# Pairing a minibinder with a strand edge and its neighboring helix

An exposed β-strand edge poses a double chemical problem: its backbone needs hydrogen-bond partners to replace water, while the nonpolar side chains beside it need a close-fitting cover. Here that edge belongs to a nicotinamide-nucleotide amidohydrolase family protein from *Helicobacter pylori*, possibly one domain of it.

Target: MLLGVFFNFKADLALAISGVAGPNGGSKANPVGTIYIGAQRLGSQALIDRCFFKGDRESIQNKSVEHALNMLARML

Starting 83-residue minibinder: SSIRIKSVRPAAIRDGGTTTYELAVTLEEDPDEEISEEERRRSNRRIRRQMRRQIREQGIDDDDARVLERGLDRIIALLRAAN

Co-folded model of the target and the binder:
């Protein structure tokens, strides 16, 4: 996921958010609100967090973006 | 010094109930140059236009586009604070 972005685009910074924000689409292994968040700066190891957020779809999406931003901020 | 976004690549992929968003940027930096606030605003407007164009070209719906656009706004704010 993040690796493909660096190979194809040659990015300096990248974020990725992948998961199930709902209201549907959950499973027993990955219930609604299960979100994987990645951040990477070129030349550094990627940071990847597995998160569980509560709330409706919009709230989960907003929390995911803020979490990704906080991860990127640590790389600056 | 100045740090700005040179280019942006958004992606939104739906697969089996999972949605994946990716946002990648390249940066330009000149440690010996300072840019005006007007130049910074102009640069950011260009990048936002570039992203909206790519969102349309990829057929990304409004719901997914909002996530990507918020992500870009937050990266712009982060870089502004770093300058």
């Amino acid at each position: 996921m993040l690796l493909g972005v660096f190979f194809n685009f040659k990015a300096d910074l990248a974020l990725a958010i992948s998961g199930v924000a709902g209201p549907n689409g959950g499973s027993k292994a990955n219930p609604v609100g299960t979100i994987y968040i990645g951040a990477q700066r070129l030349g550094s190891q990627a940071l990847i967090d597995r998160c569980f957020f509560k709330g409706d779809r919009e709230s989960i999406q907003n929390k995911s973006v803020e979490h990704a931003l906080n991860m990127l901020a640590r790389m600056l | 010094s100045s740090i700005r976004i040179k280019s942006v690549r958004p992606a939104a992929i739906r697969d089996g109930g999972t949605t994946t968003y990716e946002l990648a940027v390249t940066l330009e930096e000149d440690p010996d140059e300072e840019i005006s606030e007007e130049e910074r605003r102009r640069s950011n407007r260009r990048i936002r236009r570039q992203m909206r164009r790519q969102i349309r070209e990829q057929g990304i719906d409004d719901d997914d586009a909002r996530v990507l656009e918020r992500g870009l706004d937050r990266i712009i704010a982060l870089l502004r604070a770093a300058n």

All structures and outcomes come from comparing computed models, and none is measured.

Initially, the binder's second strand pairs with the target backbone from D12 to G19. Its second helix follows the target from R57 to L76, and its first strand touches target F9. Each variant is built on, and compared with, the best design so far, called the reference.

## The paired strand and its flanks

Against the reference, the T20H/E22D/V67W variant loses on predicted affinity. Binder H20 keeps the hydrogen bond to target S18, and D22 adds another. On the helix, W67 reaches beyond valine's partner, target Q61, to A21 and R57. However, the pose shifts and binder T19 loses its backbone bond to target G19, so the new contacts may come at the expense of strand pairing.

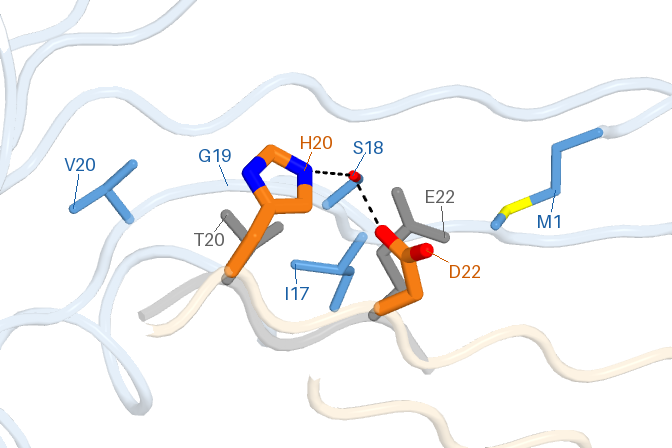
E22D and T20H near target M1, S18 and G19, with the old binder laid onto the new pose (old side chains gray, new orange, target residues blue). These views use one predicted model apiece and draw its polar contacts as dashes; the text counts only contacts that most of the models share.

In this model, R9K/Y21P/E22Q appears to leave the binder far worse at binding the target. No reliable pose emerges. Binder Y21 normally pairs with the backbone of target I17, and proline has no amide hydrogen to donate, which makes it the main suspect, though it is not tested alone.

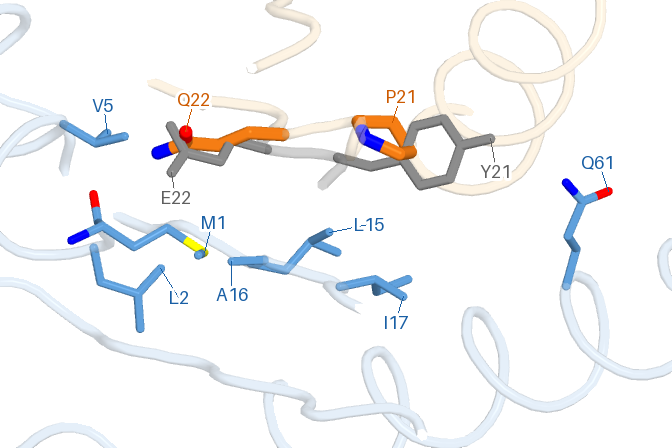
E22Q and Y21P, laid onto the reference pose, near target M1, I17 and Q61.

R9I/E22Q/L27R raises a flag for a possible loss of predicted affinity. Binder I9 still rests on target F9, and Q22 moves from target M1 to A16. R27 forms a salt bridge with target D12, but both it and binder V25 lose their packing against target L13. An ion pair may be a poor exchange for that nonpolar cover.

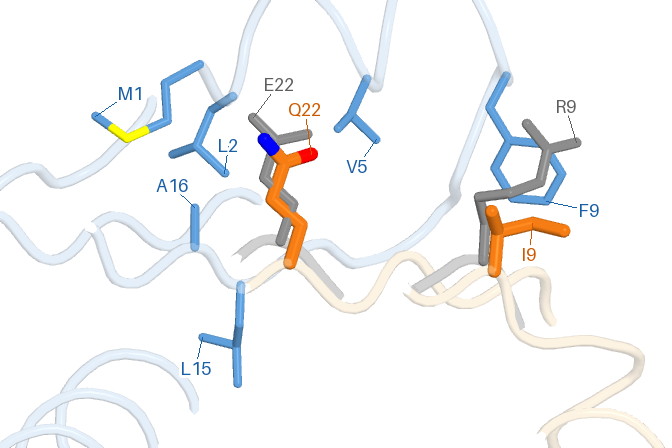
E22Q and R9I beside target M1, F9 and A16.

The T19R/L27D/R70K variant is predicted to lose much of its affinity, and the model cannot place it with confidence. The edits hit both ends of the paired strand and the helix's salt bridge to target E66. Repulsion between binder D27 and target D12 is one plausible cause.

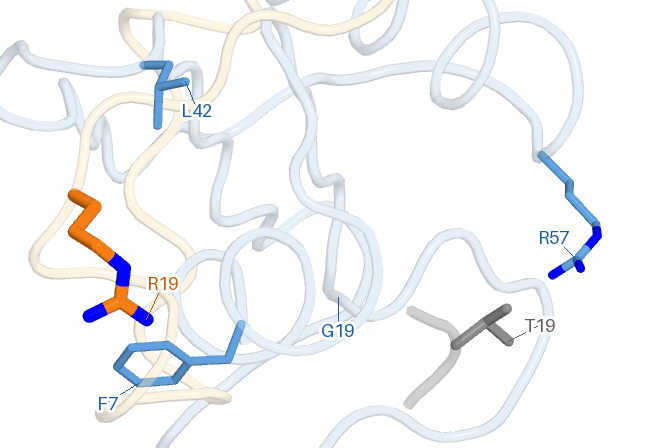
T19R, laid onto the reference pose, near target G19 and R57.

With R9Q/E22D/L27H, modelled engagement with the target likely fades sharply. H27 preserves leucine's contacts, but Q9 lets go of target F9, and D22 leaves target M1 and only grazes L15 and A16. Binder V25 and R70 also lose their packing on target L13 and V65, respectively, suggesting a widespread loosening.

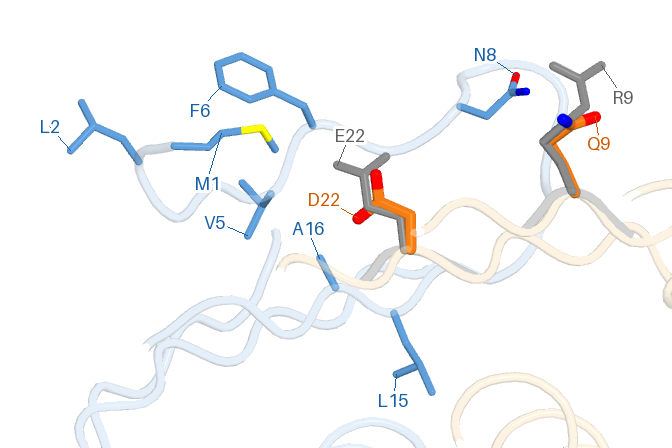
E22D and R9Q near target M1, L15 and A16.

The E22I/L79H variant looks like a much worse binder than the reference in the prediction. I22 trades target M1 for V5, while H79 gives up leucine's faint touch on target L13 and L76. Binder Y21 and L27 also stop packing against target I17 and L13. These changes do not clearly explain so large a drop.

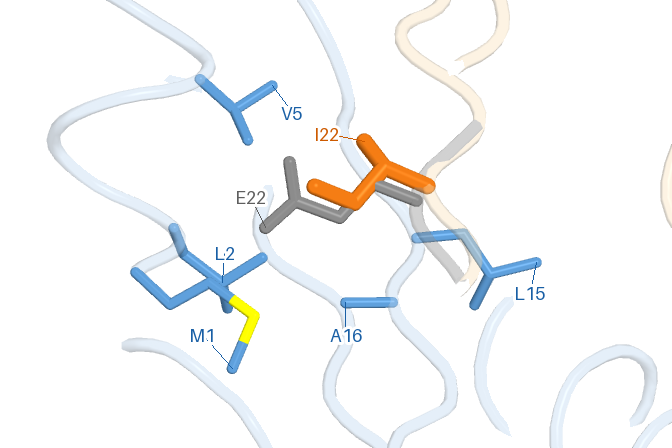
E22I near target M1, V5 and A16.

Against the reference, R9M/L23S/V67I loses heavily on computed affinity. M9 and I67 retain their target partners, F9 and Q61. In mid-strand, S23 keeps the backbone bond to target L15 but loses leucine's packing there, and binder Y21 loses its side-chain contacts. A small hydroxyl group probably covers this greasy patch poorly.

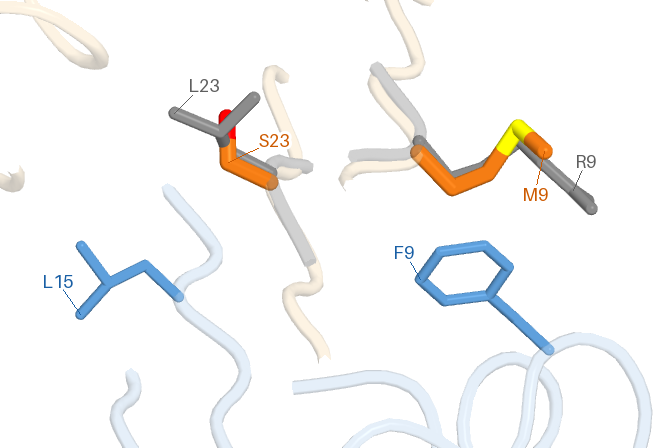
L23S and R9M with target L15 and F9.

## The strand face toward target V5 and F9

In this model, R14F/A24L appears to leave the binder worse at binding. F14 removes a positive charge near target R57 but finds no lasting contact. L24 extends alanine's reach from target F9 to V5 and A14. Both sound helpful, yet binder Y21 and V25 lose packing on target I17 and L13, which may outweigh them.

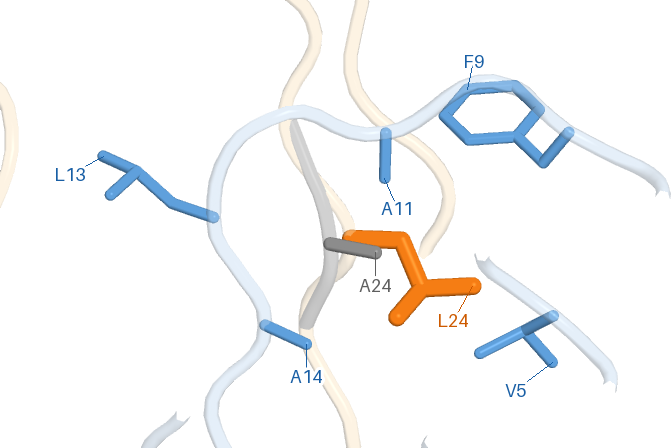
A24L among target V5, F9 and A14.

R9W/A24P registers as a possible no-op for predicted affinity. Both original residues lean on target F9, whereas W9 has no stable partner and P24 only brushes the surface. Proline may be tolerated here because position 24, unlike 21, makes no backbone bond to the target.

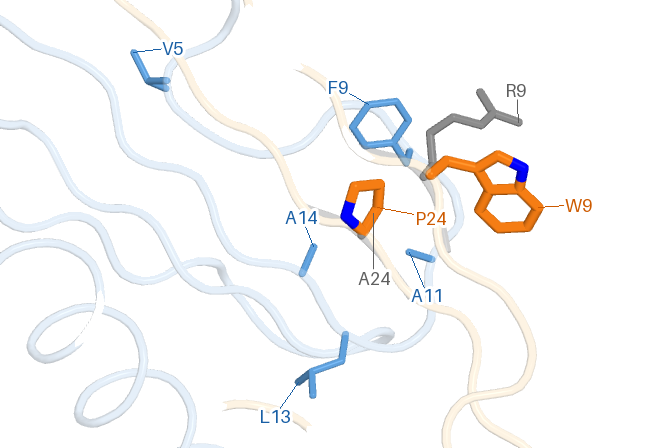
A24P and R9W near target F9, A11 and A14.

The E22L/A24L variant keeps its predicted affinity, so the reference stands. L22 swaps target M1 for A16, and L24 again spans target V5, F9 and A14. Binder V25 again loses its packing on target L13, suggesting that bulk at 24 gains on one face of the strand and costs on the other.

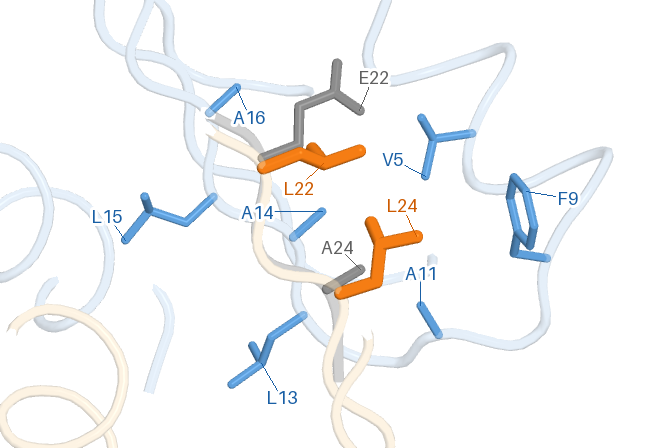
A24L and E22L beside target V5, F9, A14 and A16.

With E22H/A24F/L78Y, predicted engagement likely falls steeply. H22 reaches target V5 and A16, and F24 spreads across V5, F9, A11 and A14. On the helix, however, Y78 keeps target A73 and L76 while losing L69 and L72, and binder Y21 and V25 shed packing too. Rigid rings may fit these surfaces badly, though no single edit can be blamed.

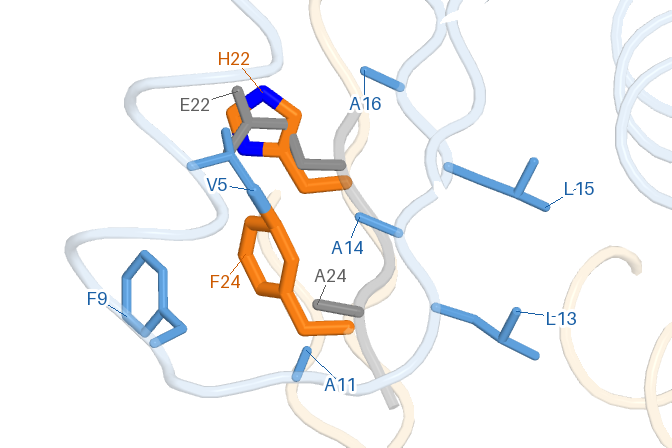
A24F and E22H near target V5, F9, A14 and A16.

The Y21H/E22V variant looks like a better binder in the model and becomes the reference. H21 retains the backbone bond to target I17, giving up tyrosine's packing there and its hydrogen bond to target Q61. V22 leaves target M1 for V5 and F9. Valine favors strands and plausibly suits this nonpolar patch better than glutamate, but the two edits' contributions cannot be separated.

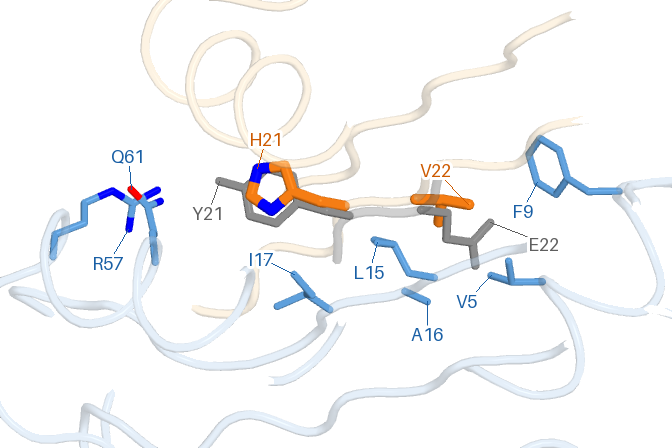
Y21H and E22V with target V5, F9, I17 and Q61.

## The helix face and the ends of the strand

Against the new reference, D63S/R66L loses on predicted affinity. S63 gives up the salt bridge to target R57, and L66 loses arginine's light contact with target Q61. Neither finds another partner, so lost charge pairing is a reasonable explanation.

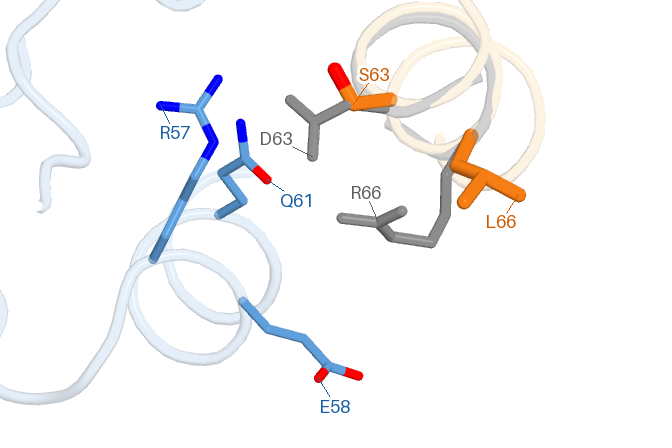
D63S and R66L near target R57, E58 and Q61.

In this model, T19V/L23R/L27D appears to leave the binder far worse at binding, with no dependable pose. R23 puts a charge where leucine covers target L15, and D27 again brings an acid toward target D12. Either could undermine the pairing.

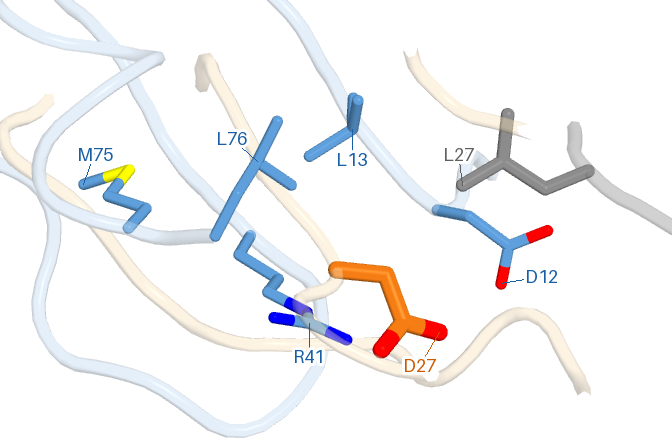
L27D, laid onto the reference pose, near target D12 and L13.

R9Q/P10V/G71L flags a possible gain in predicted affinity, and all three edits carry forward. Q9 still contacts target F9, while V10, like the proline before it, has no steady partner. Glycine at 71 barely reaches target V65 and L69, whereas leucine packs against I17 and V65, bridging the target's strand and helix. Elsewhere, binder A24 gains target A14 and L23 loses its packing on target L15. Filling the gap with a good helix former is the likeliest benefit, although removing proline from the first strand could also matter.

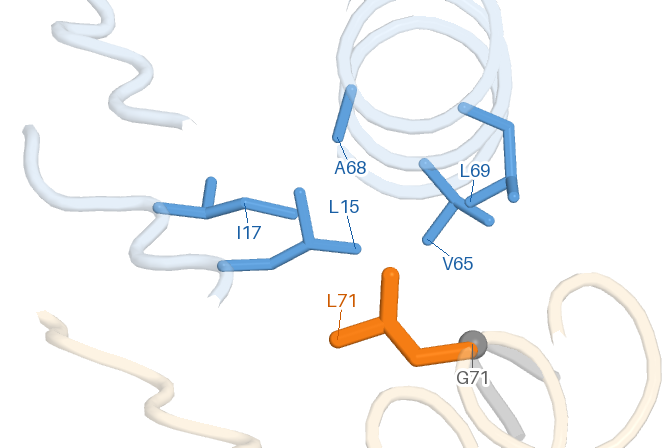
G71L among target I17, V65 and L69.

The R14Y/L27M/V67I variant loses affinity in the prediction. Y14 removes the like charge near target R57 without adding a contact. M27 keeps target D12 and L13, and I67 keeps target Q61. The contacts do not explain this loss.

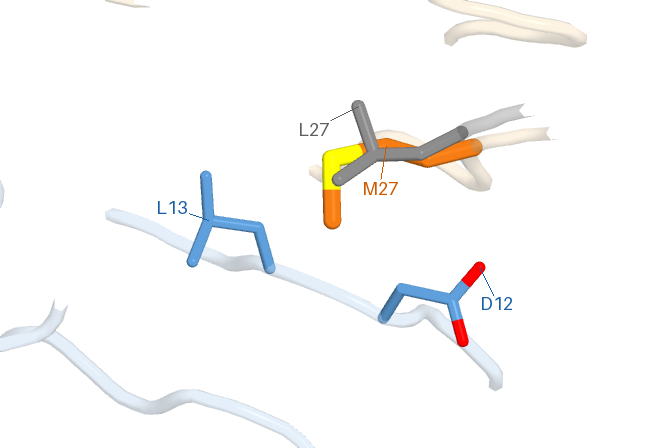
L27M beside target D12 and L13.

With T19W/H21I/T26H, modelled engagement likely remains steady, and the reference stays. W19 and I21 preserve their backbone bonds, and position 26 remains peripheral. The tryptophan adds packing on target I17, A21, I35, Q61 and S64. Meanwhile, binder V67, L71 and I75 lose target Q61, I17 and L15, respectively, as the helix picks up contacts at target L69 and L76. Gains and losses seem to cancel.

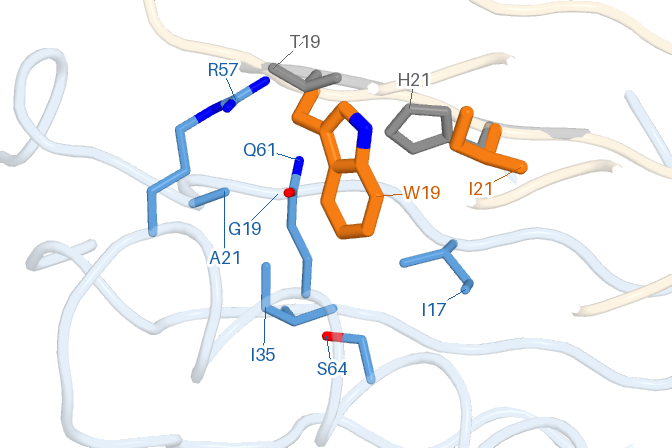
T19W and H21I near target I17, A21, I35, Q61 and S64.

The A24S/V25Y/R70S variant looks like a much worse binder than the reference in the model. S24 loosens alanine's contact with target A14. Y25 keeps its backbone bonds and its packing on target L13, but binder L27 loses that same partner. S70 drops arginine's hydrogen bond to target N62 and scarcely reaches V65, so strand and helix probably both suffer.

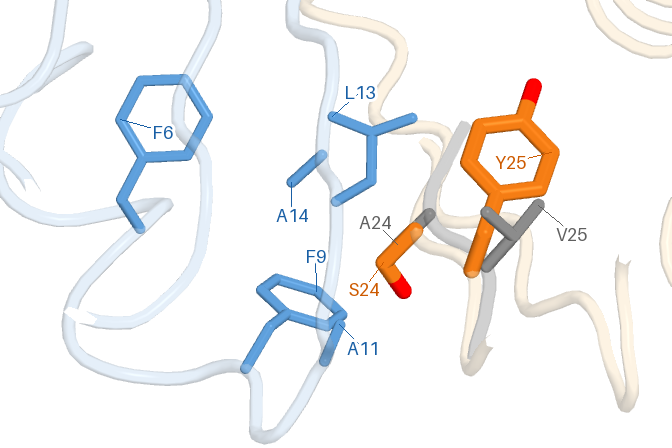
V25Y and A24S near target F9, L13 and A14.

## The whole interface

The best design carries R9Q, P10V, Y21H, E22V and G71L. It is predicted to bind better than the start, with a confidently modelled interface.

Final sequence: SSIRIKSVQVAAIRDGGTTTHVLAVTLEEDPDEEISEEERRRSNRRIRRQMRRQIREQGIDDDDARVLERLLDRIIALLRAAN

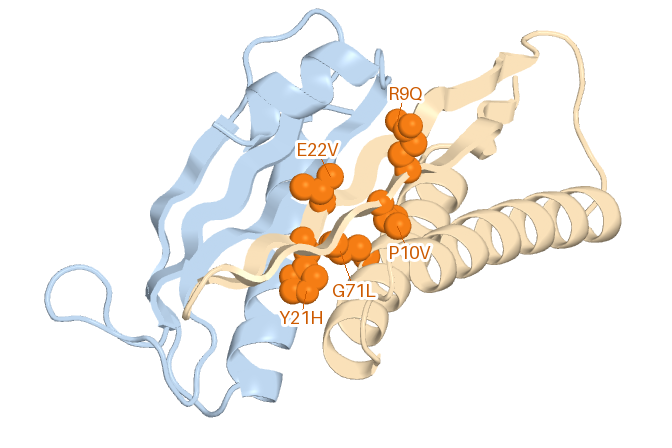
The final complex, with the target pale blue, the binder pale orange and side chains that differ from the start as orange spheres.

The predictions favor an unbroken strand pairing, with binder positions 19, 21, 23, 25 and 27 bonding along the target from G19 to D12. The preferred strand has histidine at 21 together with valine at 22, and keeps nonpolar L23, V25 and L27. Alanine suffices at 24, where larger residues bring no net gain in the combinations tried.

On the helix, the predictions favor aliphatic side chains at binder 67, 71, 75 and 78, with leucine at 71 reaching target I17 and V65. Long polar side chains suit the border, where binder R70 and R74 pack on target V65 and L69 while bonding to N62 and E66.

They argue against proline at binder 21, polar or charged residues at 23, an acid at 27 and extra bulk at 67 or 78. Because every variant combines edits, these remain inferences. A new contact looks most useful when the backbone pairing and most of the surrounding packing survive it.